Client: The target is the N-terminal domain-containing type II secretion protein GspE from Cyanophyceae. Its largely helical site mixes aromatic rings with charged side chains. How does a binder cover the greasy parts without stranding the charges away from water?

The target sequence is: MQLGQILLQKKWISSEQLEEVIQLQISQKNRLGELLLQKGLIVNNQLEAALKEQYWRKNGFWVID

The starting minibinder, 84 residues long, is: SMNLRRAFKRLMRKLLDNVDEDESALWRRESAKLAAEARADGSPAALRFIEMLEEIEREAEELGSPNAFYDVMPEKFKEFLRRQ

Backbone model:
Amino acid sequence: MQLGQILLQKKWISSEQLEEVIQLQISQKNRLGELLLQKGLIVNNQLEAALKEQYWRKNGFWVID
Amino acid sequence: SMNLRRAFKRLMRKLLDNVDEDESALWRRESAKLAAEARADGSPAALRFIEMLEEIEREAEELGSPNAFYDVMPEKFKEFLRRQ
């Protein structure tokens, strides 16, 4: 699952906010998390938690369903 | 009887969604609630679930890293399910 989808599921950003930052990312060489922090849409501990969940999901540990 | 898959999922979700509380403290409090429920259930599977929670805590404490519980919990639960 991509970082943006995790943040949407946690309800820490809106779909409109995510789309705005994705469009900004096209013109800039920053990672999505960096742009979200710079725009003040999330804080550091929110980003860290979302990255932990991304890692966990990517490694297939979400098999309990 | 106690649904062990849903109980474990609840614990995992609380850890993954809670950014304001210390991870170890949150884990200990919520896992203790599940252990109490499992003791009340008393089935062989519920008692083995308590043992799994103790193993997770022990291994996470030995690792001591910022992600210790996230690294240990999924693998231990997969092992638990295989043995049921």

Consultant: Each trial is compared with the baseline, the best design so far. All structures and binding outcomes here are computed, not measured, and may be mistaken.

Client: Trial 1 is V19A, in a binder loop. The starting design has no reliable pose, so V19 has no assignable contacts. Does V19A give better predicted affinity than the baseline has?

Consultant: No, poorer predicted affinity. The alanine variant cannot be placed reliably either, so contacts offer no explanation.

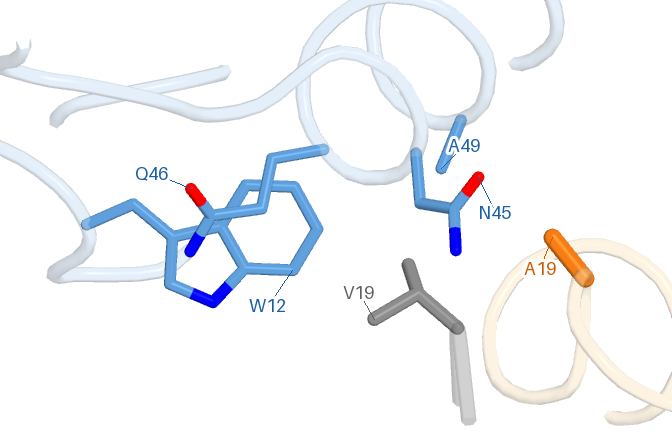
V19A beside target W12, N45, Q46 and A49, with the old side chain gray, the new one orange and target residues blue. Throughout, dashed lines are the polar contacts of just the one model drawn; the discussion ignores those that don't recur across predictions.

Client: Trial 2 combines R13Q in binder helix 1 with V19P, again with no old contacts to go on. Hypothetically, would binding be worse or better?

Consultant: Better, by prediction, and this becomes the baseline. A pose emerges: binder Q13 hydrogen-bonds to target E53 and lies against W62, while binder P19 nestles among target W12, N45, Q46 and A49. Proline may stiffen the loop into a fitting shape, and glutamine offers hydrogen bonds without charge, but this trial cannot divide the credit.

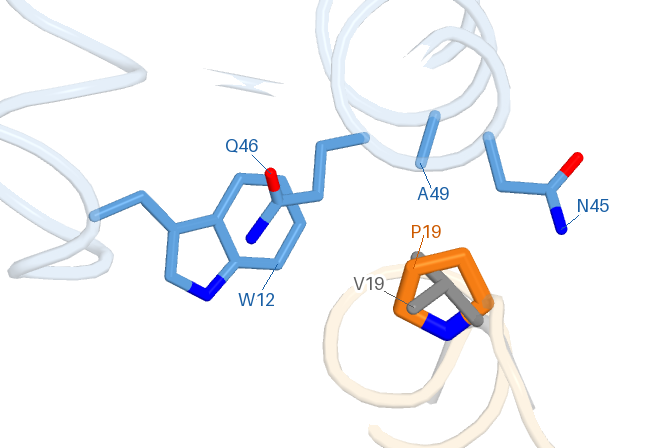
V19P with target W12, N45, Q46 and A49.

Client: In binder helix 4, K78 just grazes target F61. What's the verdict on trial 3, K78L?

Consultant: Unfavourable, with weaker predicted binding, so lysine stays. The pose becomes uncertain, leaving the cause unclear. A greasier side chain near an aromatic ring is no automatic gain.

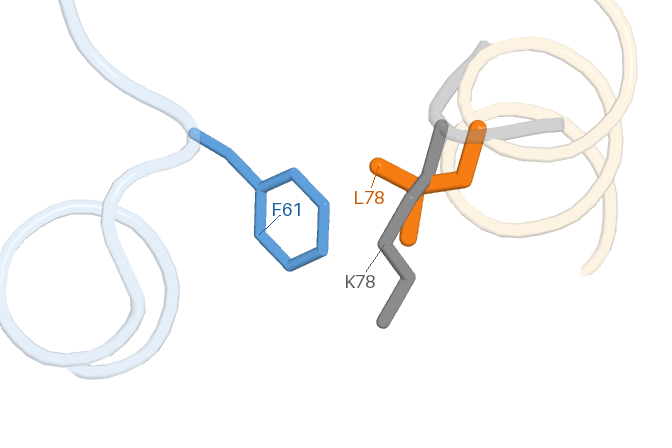
K78L with target F61.

Client: Binder P74, also in helix 4, rests on target W56 and F61. Categorise trial 4, P74V: affinity-enhancing, affinity-reducing or affinity-neutral.

Consultant: Affinity-enhancing in the prediction, so it carries forward. V74 has no persistent target contact, but binder K9 now meets target F61. Valine restores the backbone NH that proline lacks, so the benefit may come indirectly from how the helix settles.

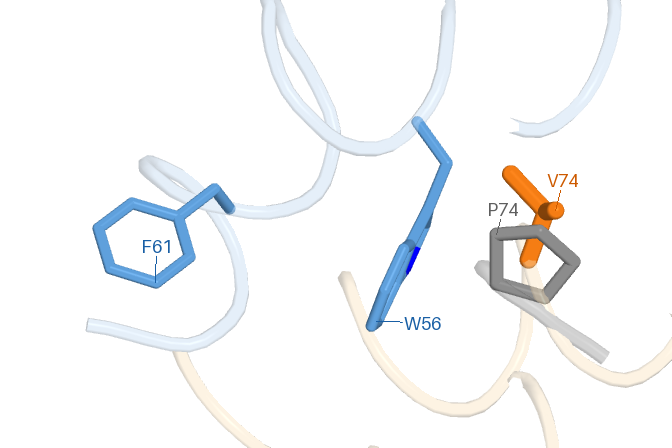
P74V with target W56 and F61.

Client: Trial 5 is L16A. This helix 1 leucine lies against target K52 and E53, and its backbone hydrogen-bonds to target K10. How should the variant rank against the baseline?

Consultant: Far below it in predicted binding, with no dependable pose. Alanine keeps the backbone groups but is probably too short to cover the nonpolar stems of those charged side chains.

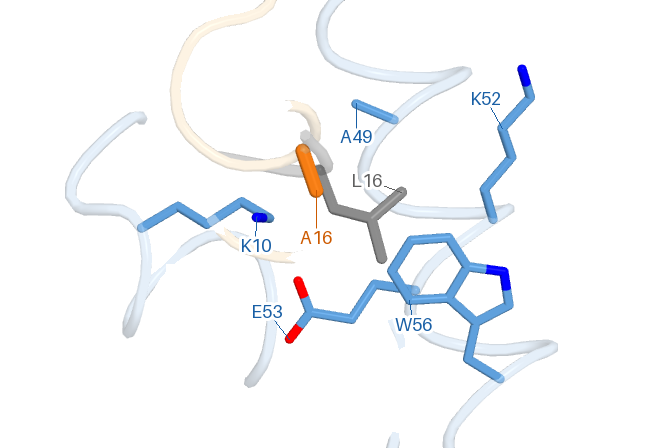
L16A with target K10, A49, K52, E53 and W56.

Client: Trial 6 makes two loop substitutions, P19N and D20Q. P19 sits among target W12, N45, Q46 and A49, while binder D20 only brushes N45. Does the pair improve affinity?

Consultant: No, predicted affinity is far poorer, and the binder has no clear placement. Exchanging proline's rigid ring for a flexible polar residue is a plausible cause, though D20Q may contribute.

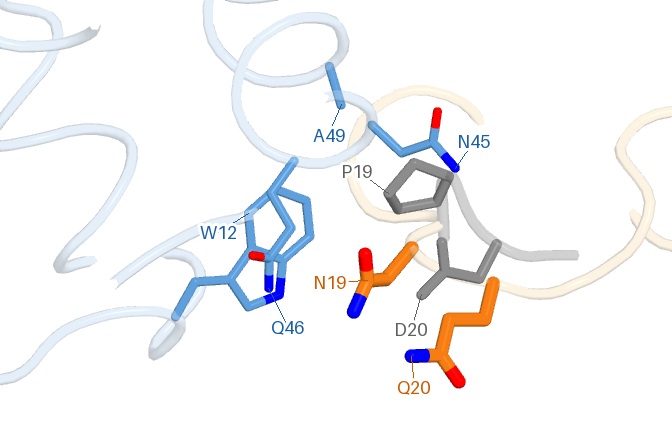
P19N and D20Q with target W12, N45, Q46 and A49.

Client: Trial 7 brings R5K, L16E and P19M. Binder R5, in helix 1, touches target I64; L16 meets target K10, K52 and E53; P19 occupies the target's W12 patch. Would binding be worse or better?

Consultant: Far worse, as modelled, with no trustworthy pose. Glutamate at 16 could be repelled by target E53, and methionine could loosen the loop, but none of the three substitutions is isolated.

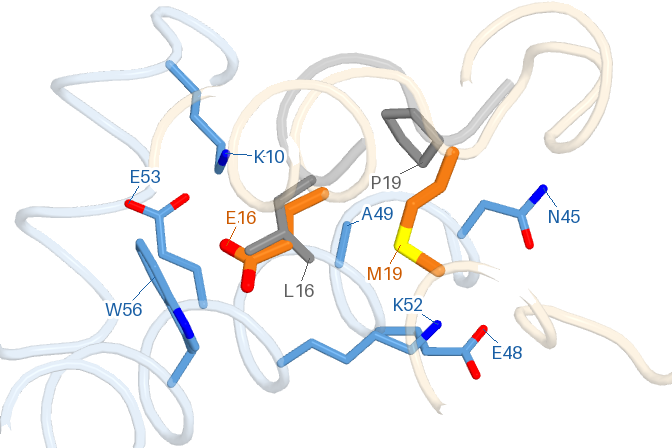
L16E and P19M, with the variant laid onto the earlier design's pose, near target K10, N45, A49, K52 and E53.

Client: Binder Y70, in helix 4, leans on target K52. What's the verdict on trial 8, Y70E?

Consultant: Unfavourable, with much weaker predicted binding. E70 does form a salt bridge with K52, and binder M12 and D20 gain contacts with target W62 and N45 respectively, while binder K9 loses target F61. An exposed ion pair competes with water and probably cannot replace tyrosine's fit.

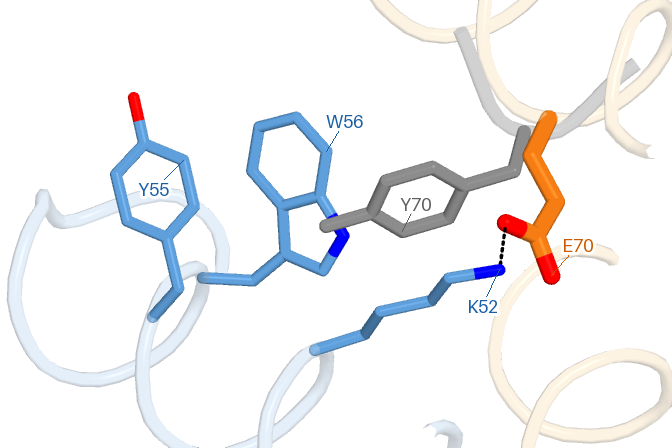
Y70E with target K52, Y55 and W56.

Client: Trial 9 is R5H, P19K and L81F. Binder R5 touches target I64, P19 the W12 patch, and L81, in helix 4, target V63. How would you categorise its effect on affinity?

Consultant: Strongly affinity-reducing, by prediction. Without a credible pose, the cause stays open, although this is another setback that involves removing P19.

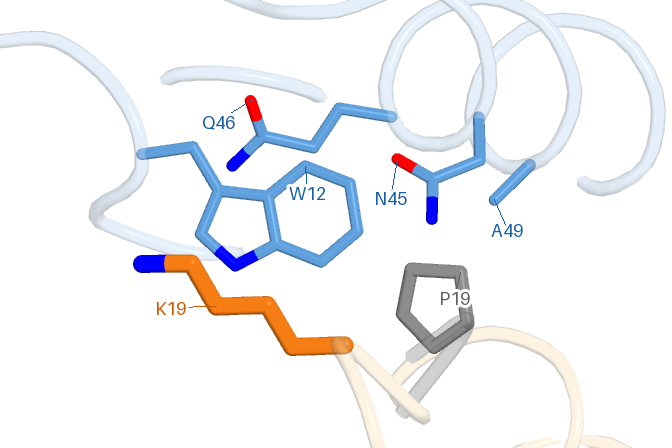
P19K with target W12, N45, Q46 and A49.

Client: Trial 10 pairs L16I with L81V. The first leucine contacts target K10, K52 and E53, the second target V63. Where does this variant rank?

Consultant: Far below the baseline in predicted binding, and its pose is unresolved. Both replacements remain hydrophobic but branch next to the backbone, which changes their shape and suits helices less well. Either could be responsible.

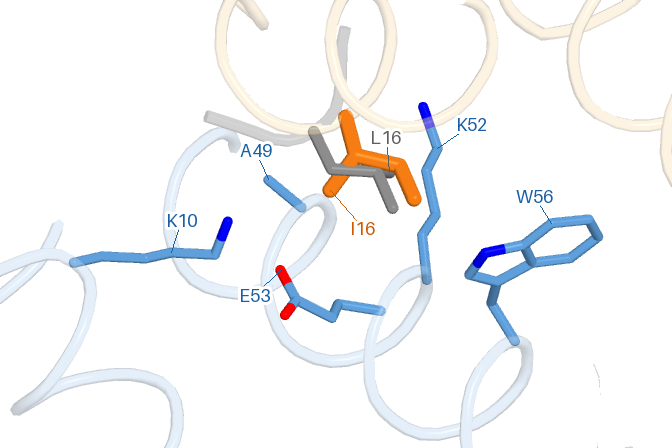
L16I with target K10, A49, K52, E53 and W56.

Client: Trial 11 combines E23Q, V74P and K78L. Binder E23, in helix 2, and V74 have no lasting target contacts, and K78 now skims target Y55. Does this give better affinity?

Consultant: Yes, better predicted affinity, and all three carry forward. P74 again covers target W56 and F61, while Q23 and L78 have no consistent partners. Binder F8 and M12 gain target F61, and L16 gains target A49; M12 leaves W56, and L16 leaves K52. Helix 1 seems to reseat. Earlier, P74 ranks below valine and K78L alone is unfavourable, so either context matters or E23Q outweighs them.

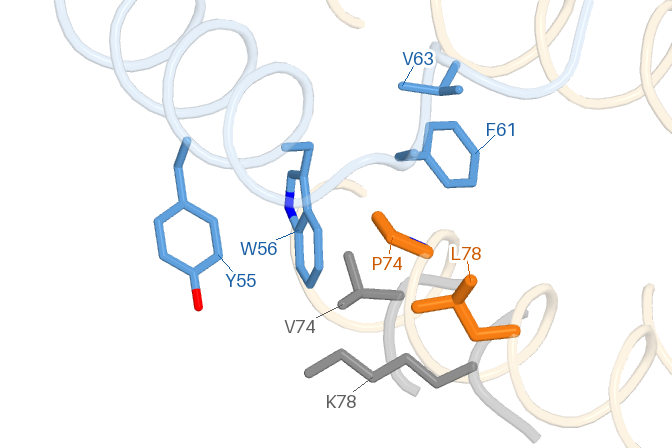
V74P and K78L with target Y55, W56, F61 and V63.

Client: Trial 12 is Y70F with P74A. Binder Y70 rests against target A49 and K52, its backbone hydrogen-bonding to W56, and P74 covers target W56 and F61. Would the pair make binding worse or better?

Consultant: Much worse, in the prediction. F70 keeps only K52, A74 keeps only W56, and binder F8 loses target F61. Trimming both side chains may loosen the packing, but their shares are unknown.

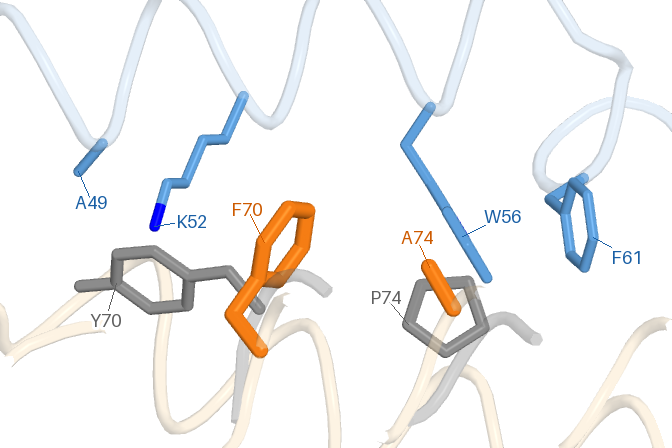
Y70F and P74A with target A49, K52, W56 and F61.

Client: Binder E75, in helix 4, has no regular contact with the target. What's the verdict on trial 13, E75R?

Consultant: Favourable: predicted binding improves greatly, giving a new baseline. R75 itself only grazes target W56. Elsewhere, binder K9 gains a hydrogen bond to the backbone of target I64, Q13 gains one to target R57, and D71 settles against target K52. Hydrogen bonds from Q13 to target W62 and D20 to target N45 disappear. The charge reversal probably acts indirectly, by adjusting how the helices sit.

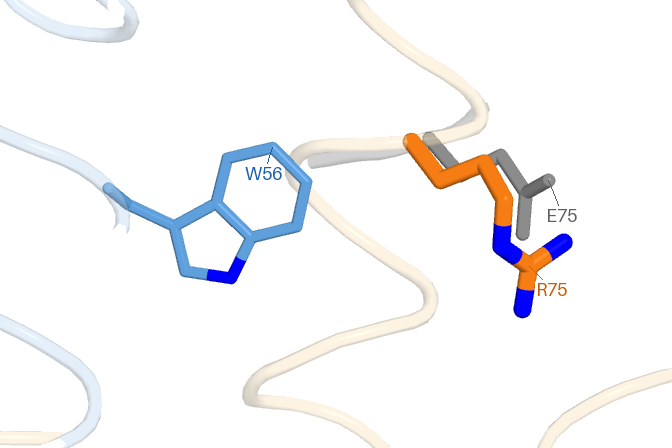
E75R with target W56.

Client: Trial 14 is Y70F alone. The tyrosine still touches target A49 and K52, with its backbone bonded to W56. Is this affinity-enhancing, affinity-reducing or affinity-neutral?

Consultant: Sharply affinity-reducing, as computed. F70 touches K52 and W56 but lacks the A49 contact and backbone hydrogen bond. Binder M12, N67 and L78 gain contacts, yet K9 loses target I64 and D65, and Q13 loses target R57. Only a hydroxyl is removed, so it may help position the interface, though it has no identified bonding partner.

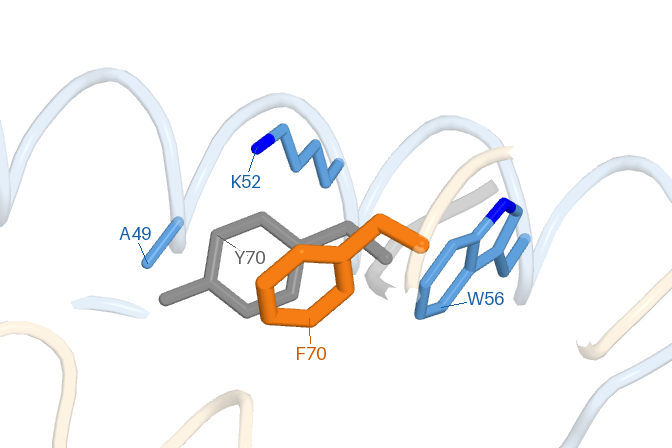
Y70F with target A49, K52 and W56.

Client: Trial 15, P74Y, replaces the proline lying on target W56 and F61. How should it rank against the baseline?

Consultant: Far below it in expected binding. Y74 reaches target Y55 as well as both rings, and helix 1 picks up contacts with W56 and W62. However, binder F8 loses F61, M12 loses W62, and Q13 loses its bond to target R57. As proline and valine both appear tolerated, tyrosine's bulk probably displaces neighbouring contacts.

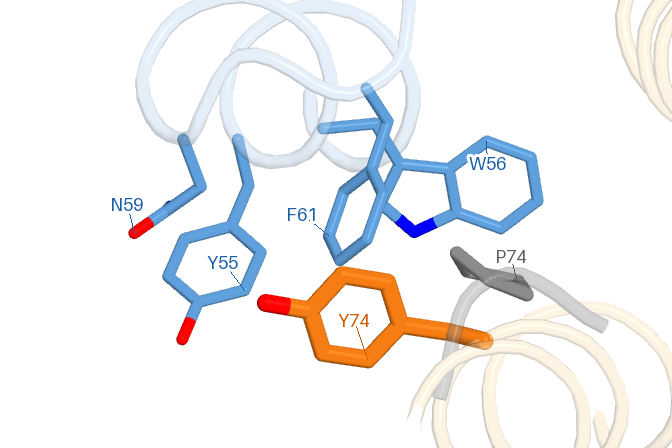
P74Y with target Y55, W56, N59 and F61.

Client: Binder Q13 hydrogen-bonds to target E53 and R57. Does trial 16, Q13R, give better affinity?

Consultant: No, far poorer predicted affinity. R13 lies on target W62 but brings its positive charge close to R57. Despite a few gains elsewhere, binder K9 loses its bonds to target I64 and D65, and M12 loses target F61. Repulsion is a likely cause, and this reversal shows that glutamine matters in its own right here.

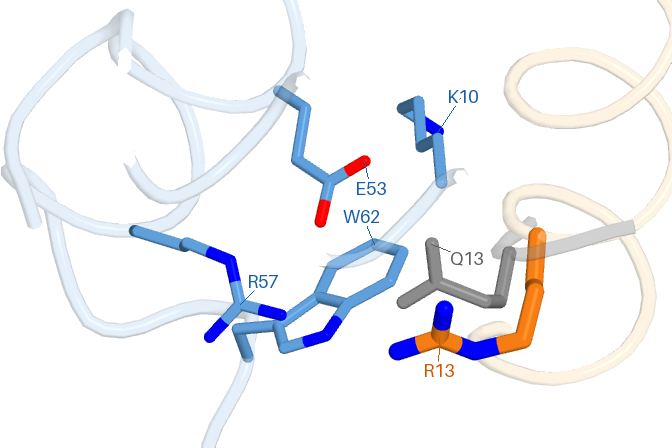
Q13R with target K10, E53, R57 and W62.

Client: Trial 17 joins Q13F and P19Q, at the binder residues meeting target E53 and R57 and the W12 patch, respectively. Hypothetically, is binding worse or better?

Consultant: Far worse, by prediction, so the baseline stands. No convincing pose remains. Phenylalanine cannot supply glutamine's hydrogen bonds, and the loop loses its proline; either may explain the drop.

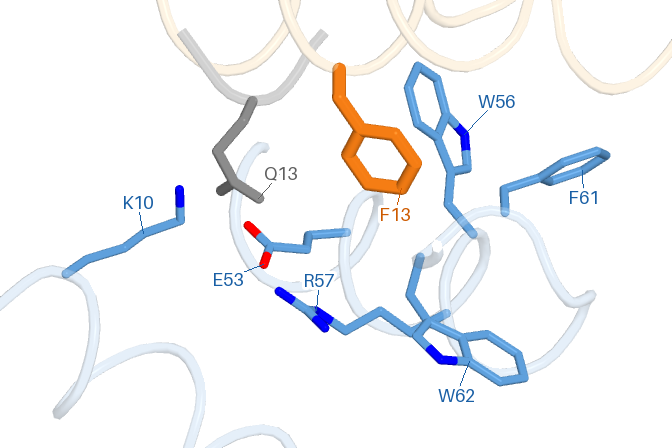
Q13F with target E53, W56, R57, F61 and W62.

Client: Which design comes out best overall?

Consultant: The one from trial 13, with far better predicted binding than the start and a confidently modelled interface. It carries R13Q, V19P, E23Q, E75R and K78L.

Its sequence is: SMNLRRAFKRLMQKLLDNPDEDQSALWRRESAKLAAEARADGSPAALRFIEMLEEIEREAEELGSPNAFYDVMPRKFLEFLRRQ

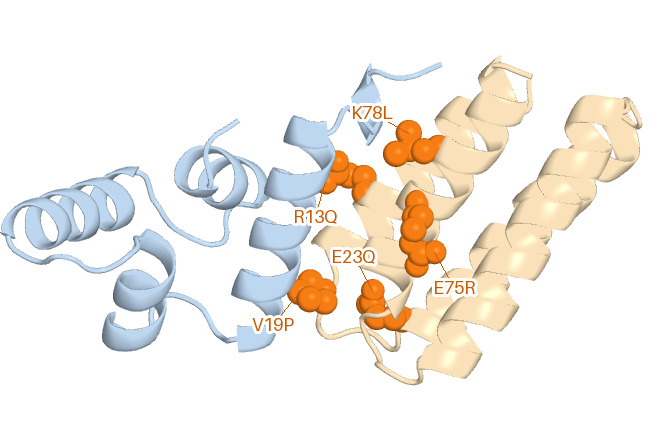
The whole final complex, with the target pale blue, the binder pale orange and side chains that differ from the start as orange spheres.

Client: So what does this target want from a binder?

Consultant: The predictions favour nonpolar cover for its aromatic rings. Binder F8, K9, M12, P74 and F77 surround target F61, while K9, M12 and L16 cover target W62. Binder L78 and L81 meet target I64. Polar partners complete the fit: binder K9 pairs with target D65, D17 with target K10, and D71 with target K52, although those binder positions are untested.

Among the tested positions, the predictions favour neutral glutamine at 13 between target E53 and R57, leucine at 16, proline at 19 against the W12 patch, tyrosine with its hydroxyl at 70, a compact proline or valine at 74, and arginine over glutamate at 75. They argue against positive charge beside target R57, shortening L16, a bulky ring at 74, and trading Y70 for a salt bridge.